# A minibinder against a Mytilus CARD domain-containing protein

A lone phenylalanine stood out among the mostly polar residues of one surface patch on the target, a CARD domain-containing protein from Mytilus. The sequence used may be only one domain of that protein. All structures and binding outcomes described here were computed, with no experimental measurements behind them.

Target sequence: MAETNKRIEKCLSFIKDNLTHVDSVVDKLIESDVIPMTERDSIVSKPLEREQIQSLLDVVTRKQKGDVFLAALVETKNEHVAVQIKSVKLSGEMETLGRSPTYSLTDRNVSIFITSH

Starting minibinder, 71 residues: SPPSPEEEEQIKAGKSLMVAMYSRANKLKKKGLLSEEQADRYRKIAKEISIKYPNKDPDEVDTYILRLLNQ

This is the structural model for those sequences.
Amino acid sequence: MAETNKRIEKCLSFIKDNLTHVDSVVDKLIESDVIPMTERDSIVSKPLEREQIQSLLDVVTRKQKGDVFLAALVETKNEHVAVQIKSVKLSGEMETLGRSPTYSLTDRNVSIFITSH
Amino acid sequence: SPPSPEEEEQIKAGKSLMVAMYSRANKLKKKGLLSEEQADRYRKIAKEISIKYPNKDPDEVDTYILRLLNQ
Repeated sequence: MAETNKRIEKCLSFIKDNLTHVDSVVDKLIESDVIPMTERDSIVSKPLEREQIQSLLDVVTRKQKGDVFLAALVETKNEHVAVQIKSVKLSGEMETLGRSPTYSLTDRNVSIFITSH
Repeated sequence: SPPSPEEEEQIKAGKSLMVAMYSRANKLKKKGLLSEEQADRYRKIAKEISIKYPNKDPDEVDTYILRLLNQ
């Protein structure tokens, strides 16, 4: 929970450039009680999509609801944003970097890809 | 069982490719070059390619998917 909120804060520019279906994301967050109806109009009335996304992210991070936000992203065709957030390295985390040689994935690799957290 | 270091590298590469391809699909949709249905299909195909061929060049993936969508 706290880790997800920190990861979100580290990739704000990516989120603002790549999040789509913003109204659907807001609706999911309303359904999950992250965004109260009184704040919905303040978010969706912003003239620029980037401003709408920033306002949305301010609510999510203030309430520390990053995990709920990740679920909303997956449900609204924003899986790429969820993947990027989960891949952010926090201070002190070890990273295993390097591109493997090109080869076909196995059934095991497909299973690991789908189930990785 | 946890993935090996080699499997972790493939998963990371595949996730990076998927992110790049989803971003392309969404931009094409915003430009009106793909319908929402085509963008959905683009993303589904891109995800499969990213899992099976994690080191594939994004430009080659884009060309392949667009060719499939025009069939």

Each candidate was made from the best design so far and compared with it. All replacements were in the binder, and residues of the target are marked as such.

## The binder's first helix

Candidate 1 carried E9Q and K15R in helix 1, removing a negative charge and exchanging one basic side chain for another. The starting design had no reliable placement on the target, so its residues had no assignable partners. The pair left predicted binding about unchanged. The candidate could not be placed reliably either, and the starting design was kept.

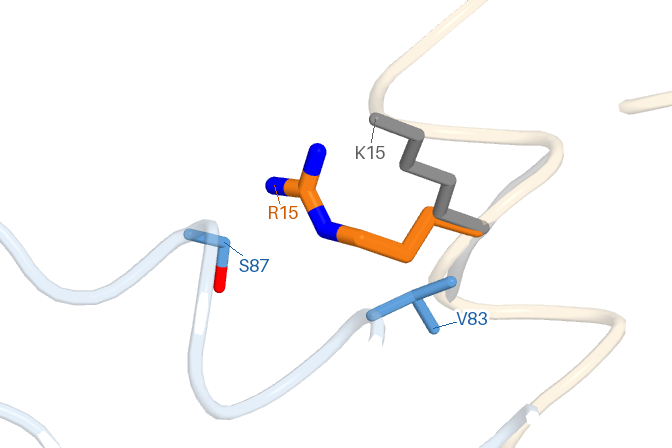
K15R near target V83 and S87, with the old binder overlaid on the new pose; in close-ups the old side chain is gray, the new one orange and target residues blue. The close-ups each come from a single predicted structure, whose polar contacts are dashed; a bond that most other predictions lack is treated as absent in the text.

Candidate 2 combined M18L in helix 1 with K47Q in helix 2, again at positions without known partners. Its predicted binding strength seemed lower than that of the best design so far. It had exchanged a flexible hydrophobic side chain for a branched one and lost a positive charge, but with no dependable complex, neither change could be blamed.

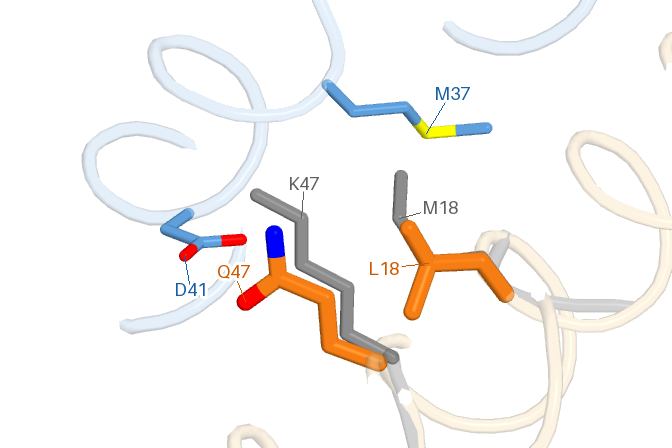
M18L and K47Q with target M37 and D41, the old binder overlaid on the new pose.

Candidate 3 introduced E8Q and I11T, putting neutral polar side chains in place of an acidic and a hydrophobic residue of helix 1, both with unknown contacts. The prediction classed it as affinity-reducing. Its position on the target stayed uncertain, so no contact accounted for the loss.

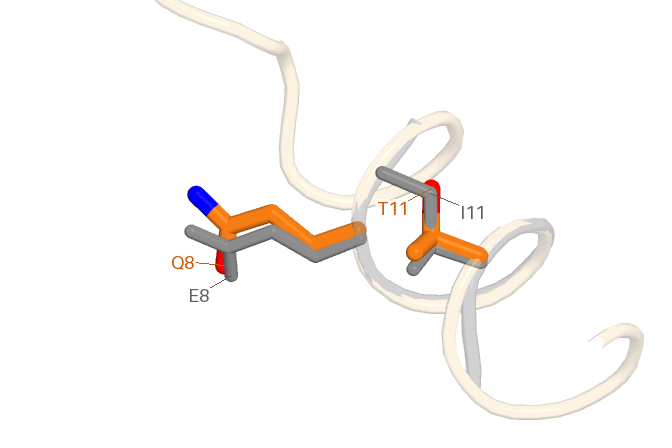
I11T and E8Q in an overlay, with no target residue close enough to draw.

Candidate 4 paired Q10D in helix 1 with K47R in helix 2, where the original residues likewise lacked defined partners. Together they decreased the binder's computed affinity, and no clear binding mode emerged. Aspartate generally suits the middle of a helix less well than glutamine, which may have contributed.

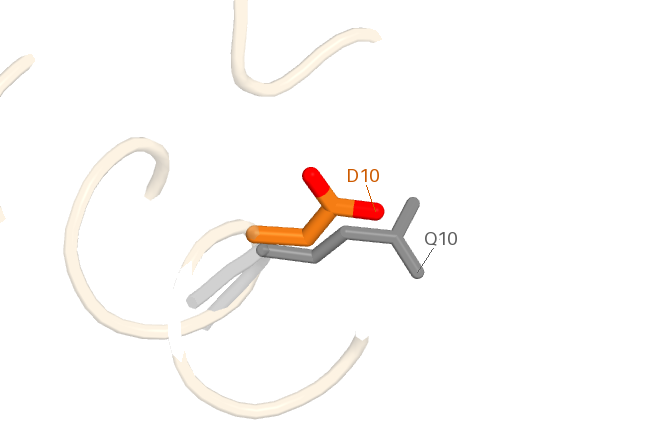
Q10D in an overlay, with no target residue near enough to show.

Candidate 5 made E7Q and G14L in helix 1, neutralizing a charge and adding a bulky side chain at positions with no established contacts. With these replacements, binding was expected to be poorer. The model again found no trustworthy placement, leaving the cause open and the starting design still the best design so far.

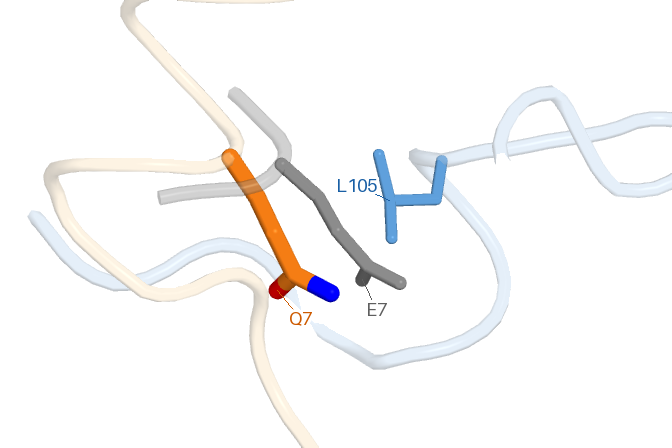
E7Q near target L105, the old binder overlaid on the new pose.

Candidate 6 carried the conservative replacements E9D and V19I in helix 1, where neither old residue had a known partner. The pair strengthened predicted binding and was carried forward. The binder now took up a defined position, with I19 nestled against target F14, H80 and Q84, while D9 made no lasting contact. Isoleucine has one more carbon than valine and plausibly filled the space beside the target's phenylalanine and histidine rings more fully. That made V19I the likelier contributor, although it was never tested alone.

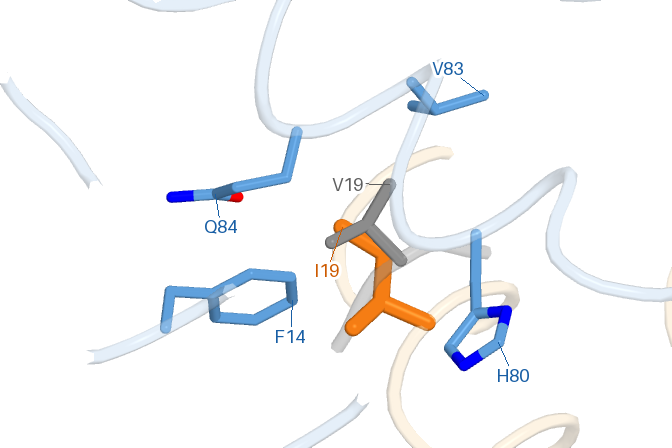
V19I among target F14, H80, V83 and Q84.

Candidate 7 brought K15E and M18L to helix 1. Binder K15 had rested against target V83, and M18 against target E79, V83 and Y103. Modelled binding seemed stronger than for the best design so far, and both replacements were kept.

E15 and L18 each lay against target V83 in a shifted pose. Binder K30 lost its salt bridge to target E49, and binder K12 came near the similarly charged target K89, so the contacts did not readily explain the gain. M18L had also been part of the unsuccessful candidate 2, a reminder that the result for a pair could not be read as a verdict on either member.

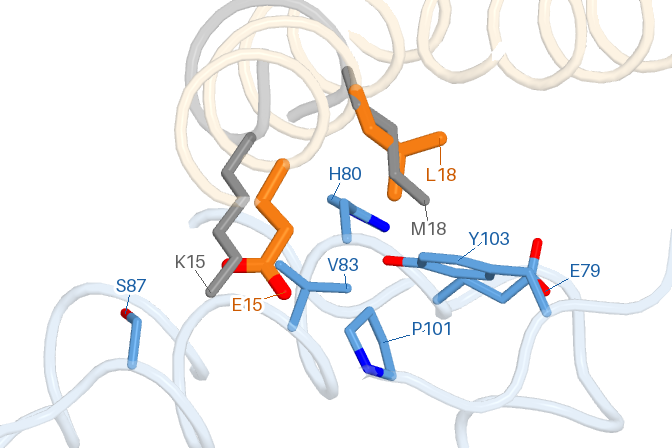
M18L and K15E with target E79, H80, V83, S87, P101 and Y103.

## The margins of the interface

Candidate 8 combined I11L in helix 1 with K44D in helix 2. Neither old residue had touched the target consistently. The candidate was classed as affinity-reducing in the prediction and was dropped. The pose moved, but the new side chains made no stable contacts that could explain the result. Reversing the charge at position 44 might have disturbed helix 2 itself.

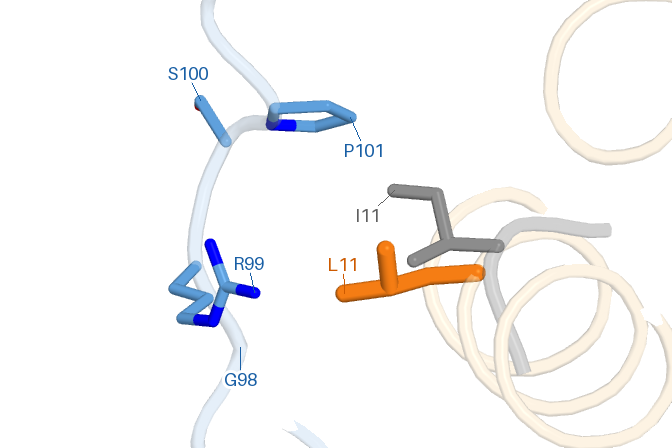
I11L near target G98, R99, S100 and P101.

Candidate 9 placed A46G and I51K in helix 2, also at positions without persistent target contacts. These changes increased the binder's predicted affinity and were retained. Neither new residue engaged the target steadily, but the binder shifted and its L18 came to lie against target H80. The benefit may therefore have been indirect, arising from how helix 1 was seated.

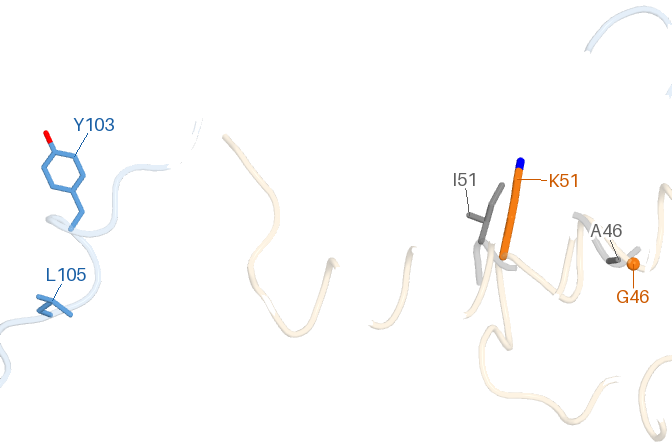
I51K and A46G with target Y103 and L105.

## The contact faces of helices 1 and 2

Candidate 10 made P2Y in the N-terminal loop and I19S in helix 1. P2 had no regular partner, whereas I19 had sat against target F14, H80, V83 and Q84. Binding was expected to be far poorer with this pair, and the binder could no longer be placed with confidence. A small polar serine probably left uncovered the surface that isoleucine had buried, though a cost from P2Y could not be excluded.

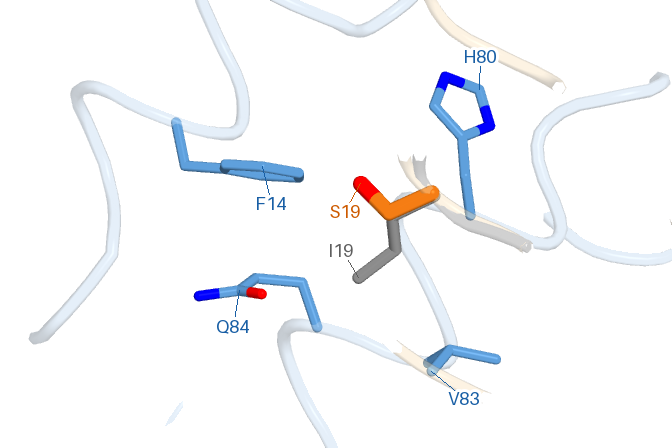
I19S laid onto the earlier pose, with target F14, H80, V83 and Q84.

Candidate 11 joined P3S in the same loop to E36Q in helix 2. P3 had made no steady contact, while E36 had formed a hydrogen bond to target H21 and a salt bridge with target K77. The replacements greatly weakened predicted binding, and no reliable pose remained. Glutamine has nearly the shape of glutamate and can still form hydrogen bonds, so the loss suggested that the negative charge mattered beside the target's lysine.

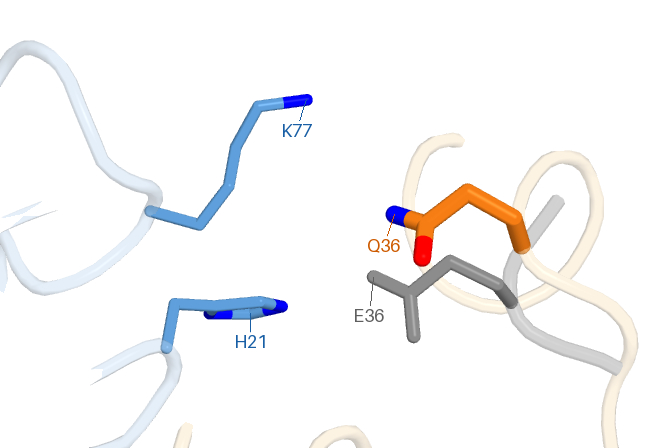
E36Q with target H21 and K77.

Candidate 12 carried Y22F and E36K. In helix 1, Y22 had leaned on target E79 and H80, while E36 had linked target H21 and K77. Computed binding strength seemed far lower than for the best design so far, and the placement became uncertain. A lysine at position 36 would be expected to repel target K77. Since that could account for the whole drop, the value of the tyrosine hydroxyl remained unknown.

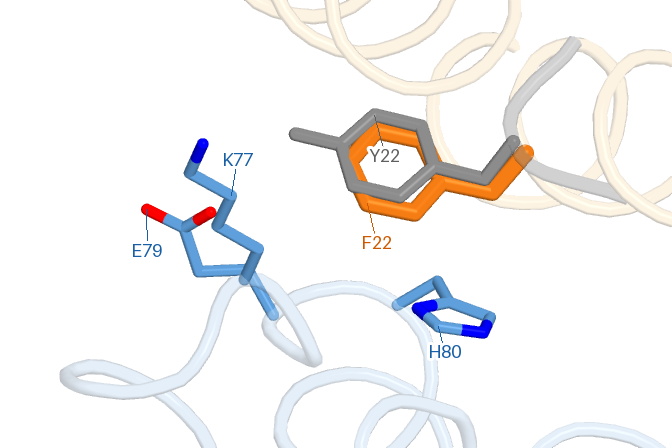
Y22F with target K77, E79 and H80.

Candidate 13 put larger or more hydrophobic side chains on helix 1 through K12Y and E15I. K12 had been near the positive charge of target K89, and E15 had touched target V83. The prediction classed the candidate as strongly affinity-reducing. Y12 settled against target T102 and Y103, and I15 still met target V83, but the pose shifted and binder L18 left target H80. The new packing may have drawn the helix away from a better position, despite removing an apparent charge repulsion.

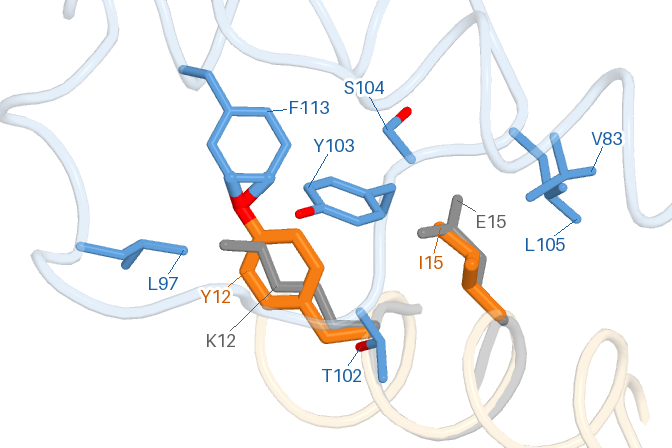
K12Y and E15I in an overlay, with target residues including V83, T102 and Y103.

Candidate 14 made the conservative replacements I19L and K47R. I19 had fitted among target F14, H80, V83 and Q84, and K47 had lain along target E79 and formed a salt bridge with it. The changes sharply decreased modelled affinity and left no dependable pose. Leucine has the size of isoleucine but branches at a different carbon, so the patch may have required a particular shape. Arginine may also have fitted poorly, as every candidate that replaced K47 had fared worse.

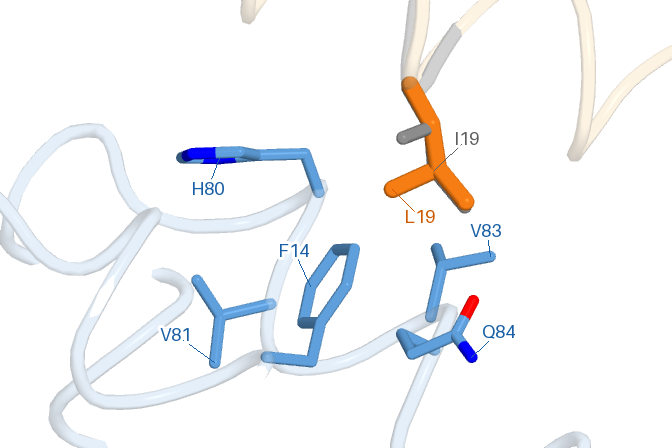
I19L laid onto the earlier pose, with target F14, H80, V81, V83 and Q84.

Candidate 15 added acidic residues to helix 1 with K12E and L18E. K12 had been close to target K89, and L18 had covered part of target H80. With both made, binding was predicted to be much poorer, and the binder lost its defined position. E12 could in principle have attracted the target's lysine, so the likelier problem was E18, which would bring a charge into a packed spot near the acidic target E79.

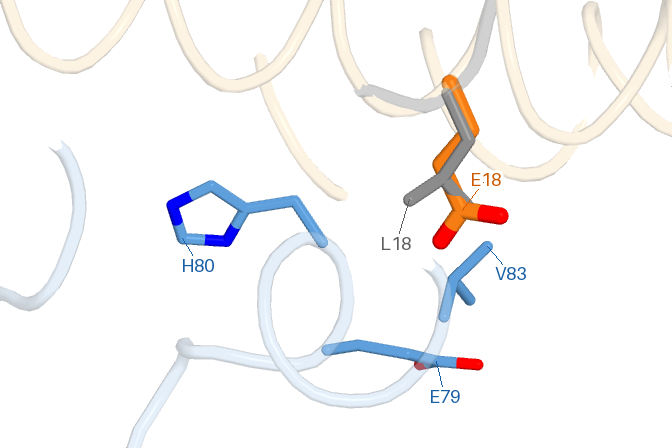
L18E laid onto the earlier pose, with target E79, H80 and V83.

## Helix 2 and the outlying positions

Candidate 16, still built on candidate 9, combined Q10I in helix 1 with R43K in helix 2. Q10 had no consistent partner, while R43 had pressed against target K77, bringing like charges together. The pair strengthened predicted binding and was carried forward.

I10 made no lasting contact, and K43 only grazed target H21 and K77. In the shifted pose, binder S23 gained a hydrogen bond to target N18, binder N26 met target T20, and binder K12 was no longer close to target K89. Lysine kept the positive charge but is less bulky than arginine, so it may have eased the crowding of like charges and let the helices settle. Its share could not be separated from that of Q10I.

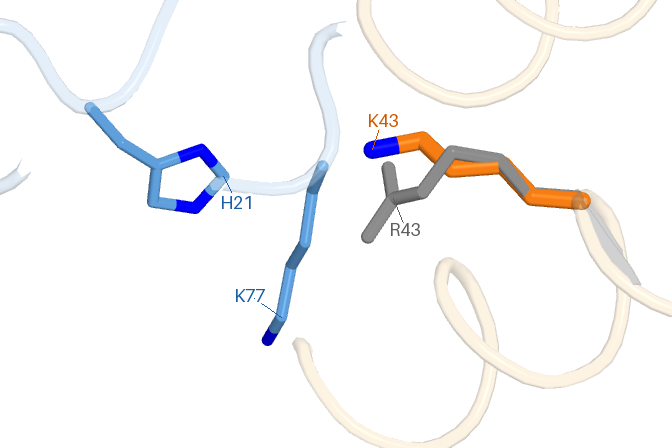
R43K with target H21 and K77, the old binder overlaid on the new pose.

Candidate 17 carried P2R and D40Q. P2 had no stable contact, whereas D40 in helix 2 had rested against target K77 in a salt bridge. Predicted binding seemed far weaker than for the best design so far, and no credible pose was found. As with position 36, the probable cause was the removal of a negative charge facing the target's lysine, though the loop replacement may have added to it.

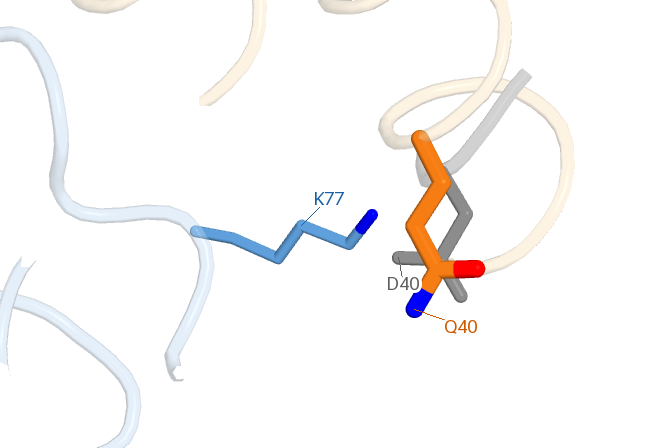
D40Q with target K77.

Candidate 18 made P54E in a loop and Y64P in helix 3, neither at a position in steady contact with the target. It was classed as strongly affinity-reducing in the prediction. The new residues also lacked stable contacts, yet the binder adopted a different pose. Proline cannot donate the backbone hydrogen bond that a helix needs, so Y64P may have distorted the scaffold supporting the contact helices.

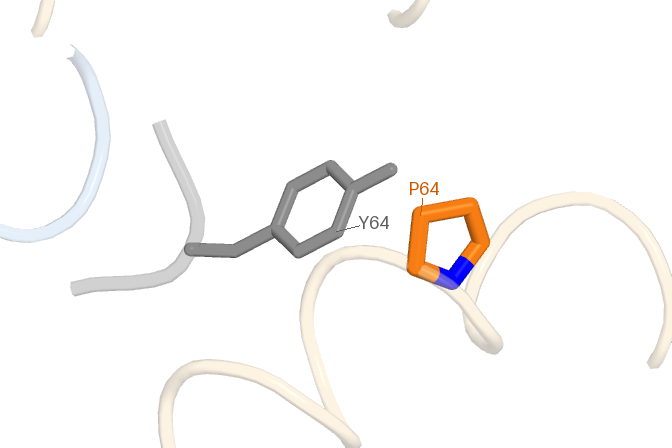
Y64P in an overlay, with no target residue close enough to draw.

Candidate 19 paired E7A in helix 1 with E36K. E7 had no regular partner, while E36 had kept its hydrogen bond to target H21 and its salt bridge with target K77. The changes greatly decreased computed affinity, and the binder had no reliable placement. E36 had now been replaced alongside three different partner changes, always with a large loss, which strongly suggested that this glutamate mattered.

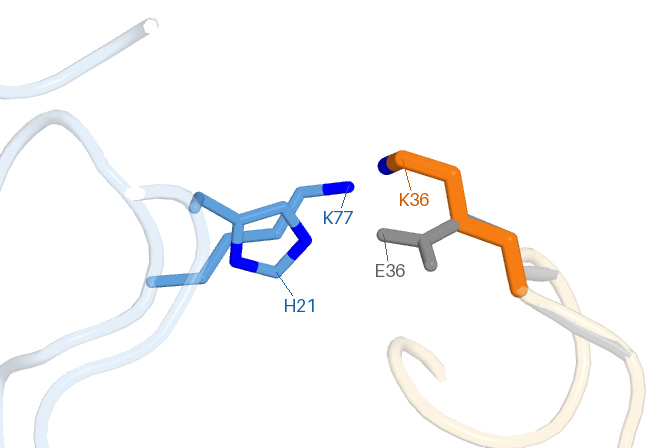
E36K laid onto the earlier pose, with target H21 and K77.

## The whole interface

The best design overall was candidate 16, which had accumulated E9D, Q10I, K15E, M18L, V19I, R43K, A46G and I51K. It was predicted to bind far better than the starting design, with a confidently modelled interface.

Final sequence: SPPSPEEEDIIKAGESLLIAMYSRANKLKKKGLLSEEQADRYKKIGKEISKKYPNKDPDEVDTYILRLLNQ

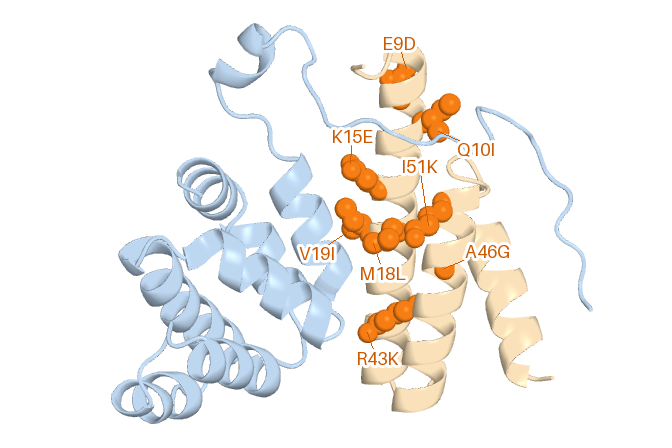
The final complex, with the target pale blue, the binder pale orange and the side chains that differ from the start as orange spheres.

The predictions favored close packing of binder helix 1 around target H80. Its center was isoleucine at position 19, against target F14, H80, V83 and Q84. Beside it, binder L18 met target H80, the aromatic binder Y22 met target E79 and H80, and binder E15 met target V83. Small polar side chains extended this face, with binder S23 hydrogen-bonded to target N18 and binder N26 against target T20, although neither position was varied.

On helix 2, the predictions favored complementary charges: acidic residues at positions 36 and 40 for target K77, with E36 also reaching target H21, and lysine at position 47 for target E79. At position 43, a lysine that only brushed target K77 appeared preferable to an arginine pressed against it.

Because replacements always came in pairs, these preferences remained inferences. The predictions argued against neutralizing or reversing the acids facing target K77, replacing K47, changing the shape or polarity of I19, putting a charge at position 18, making positions 12 and 15 hydrophobic together, or placing proline within helix 3.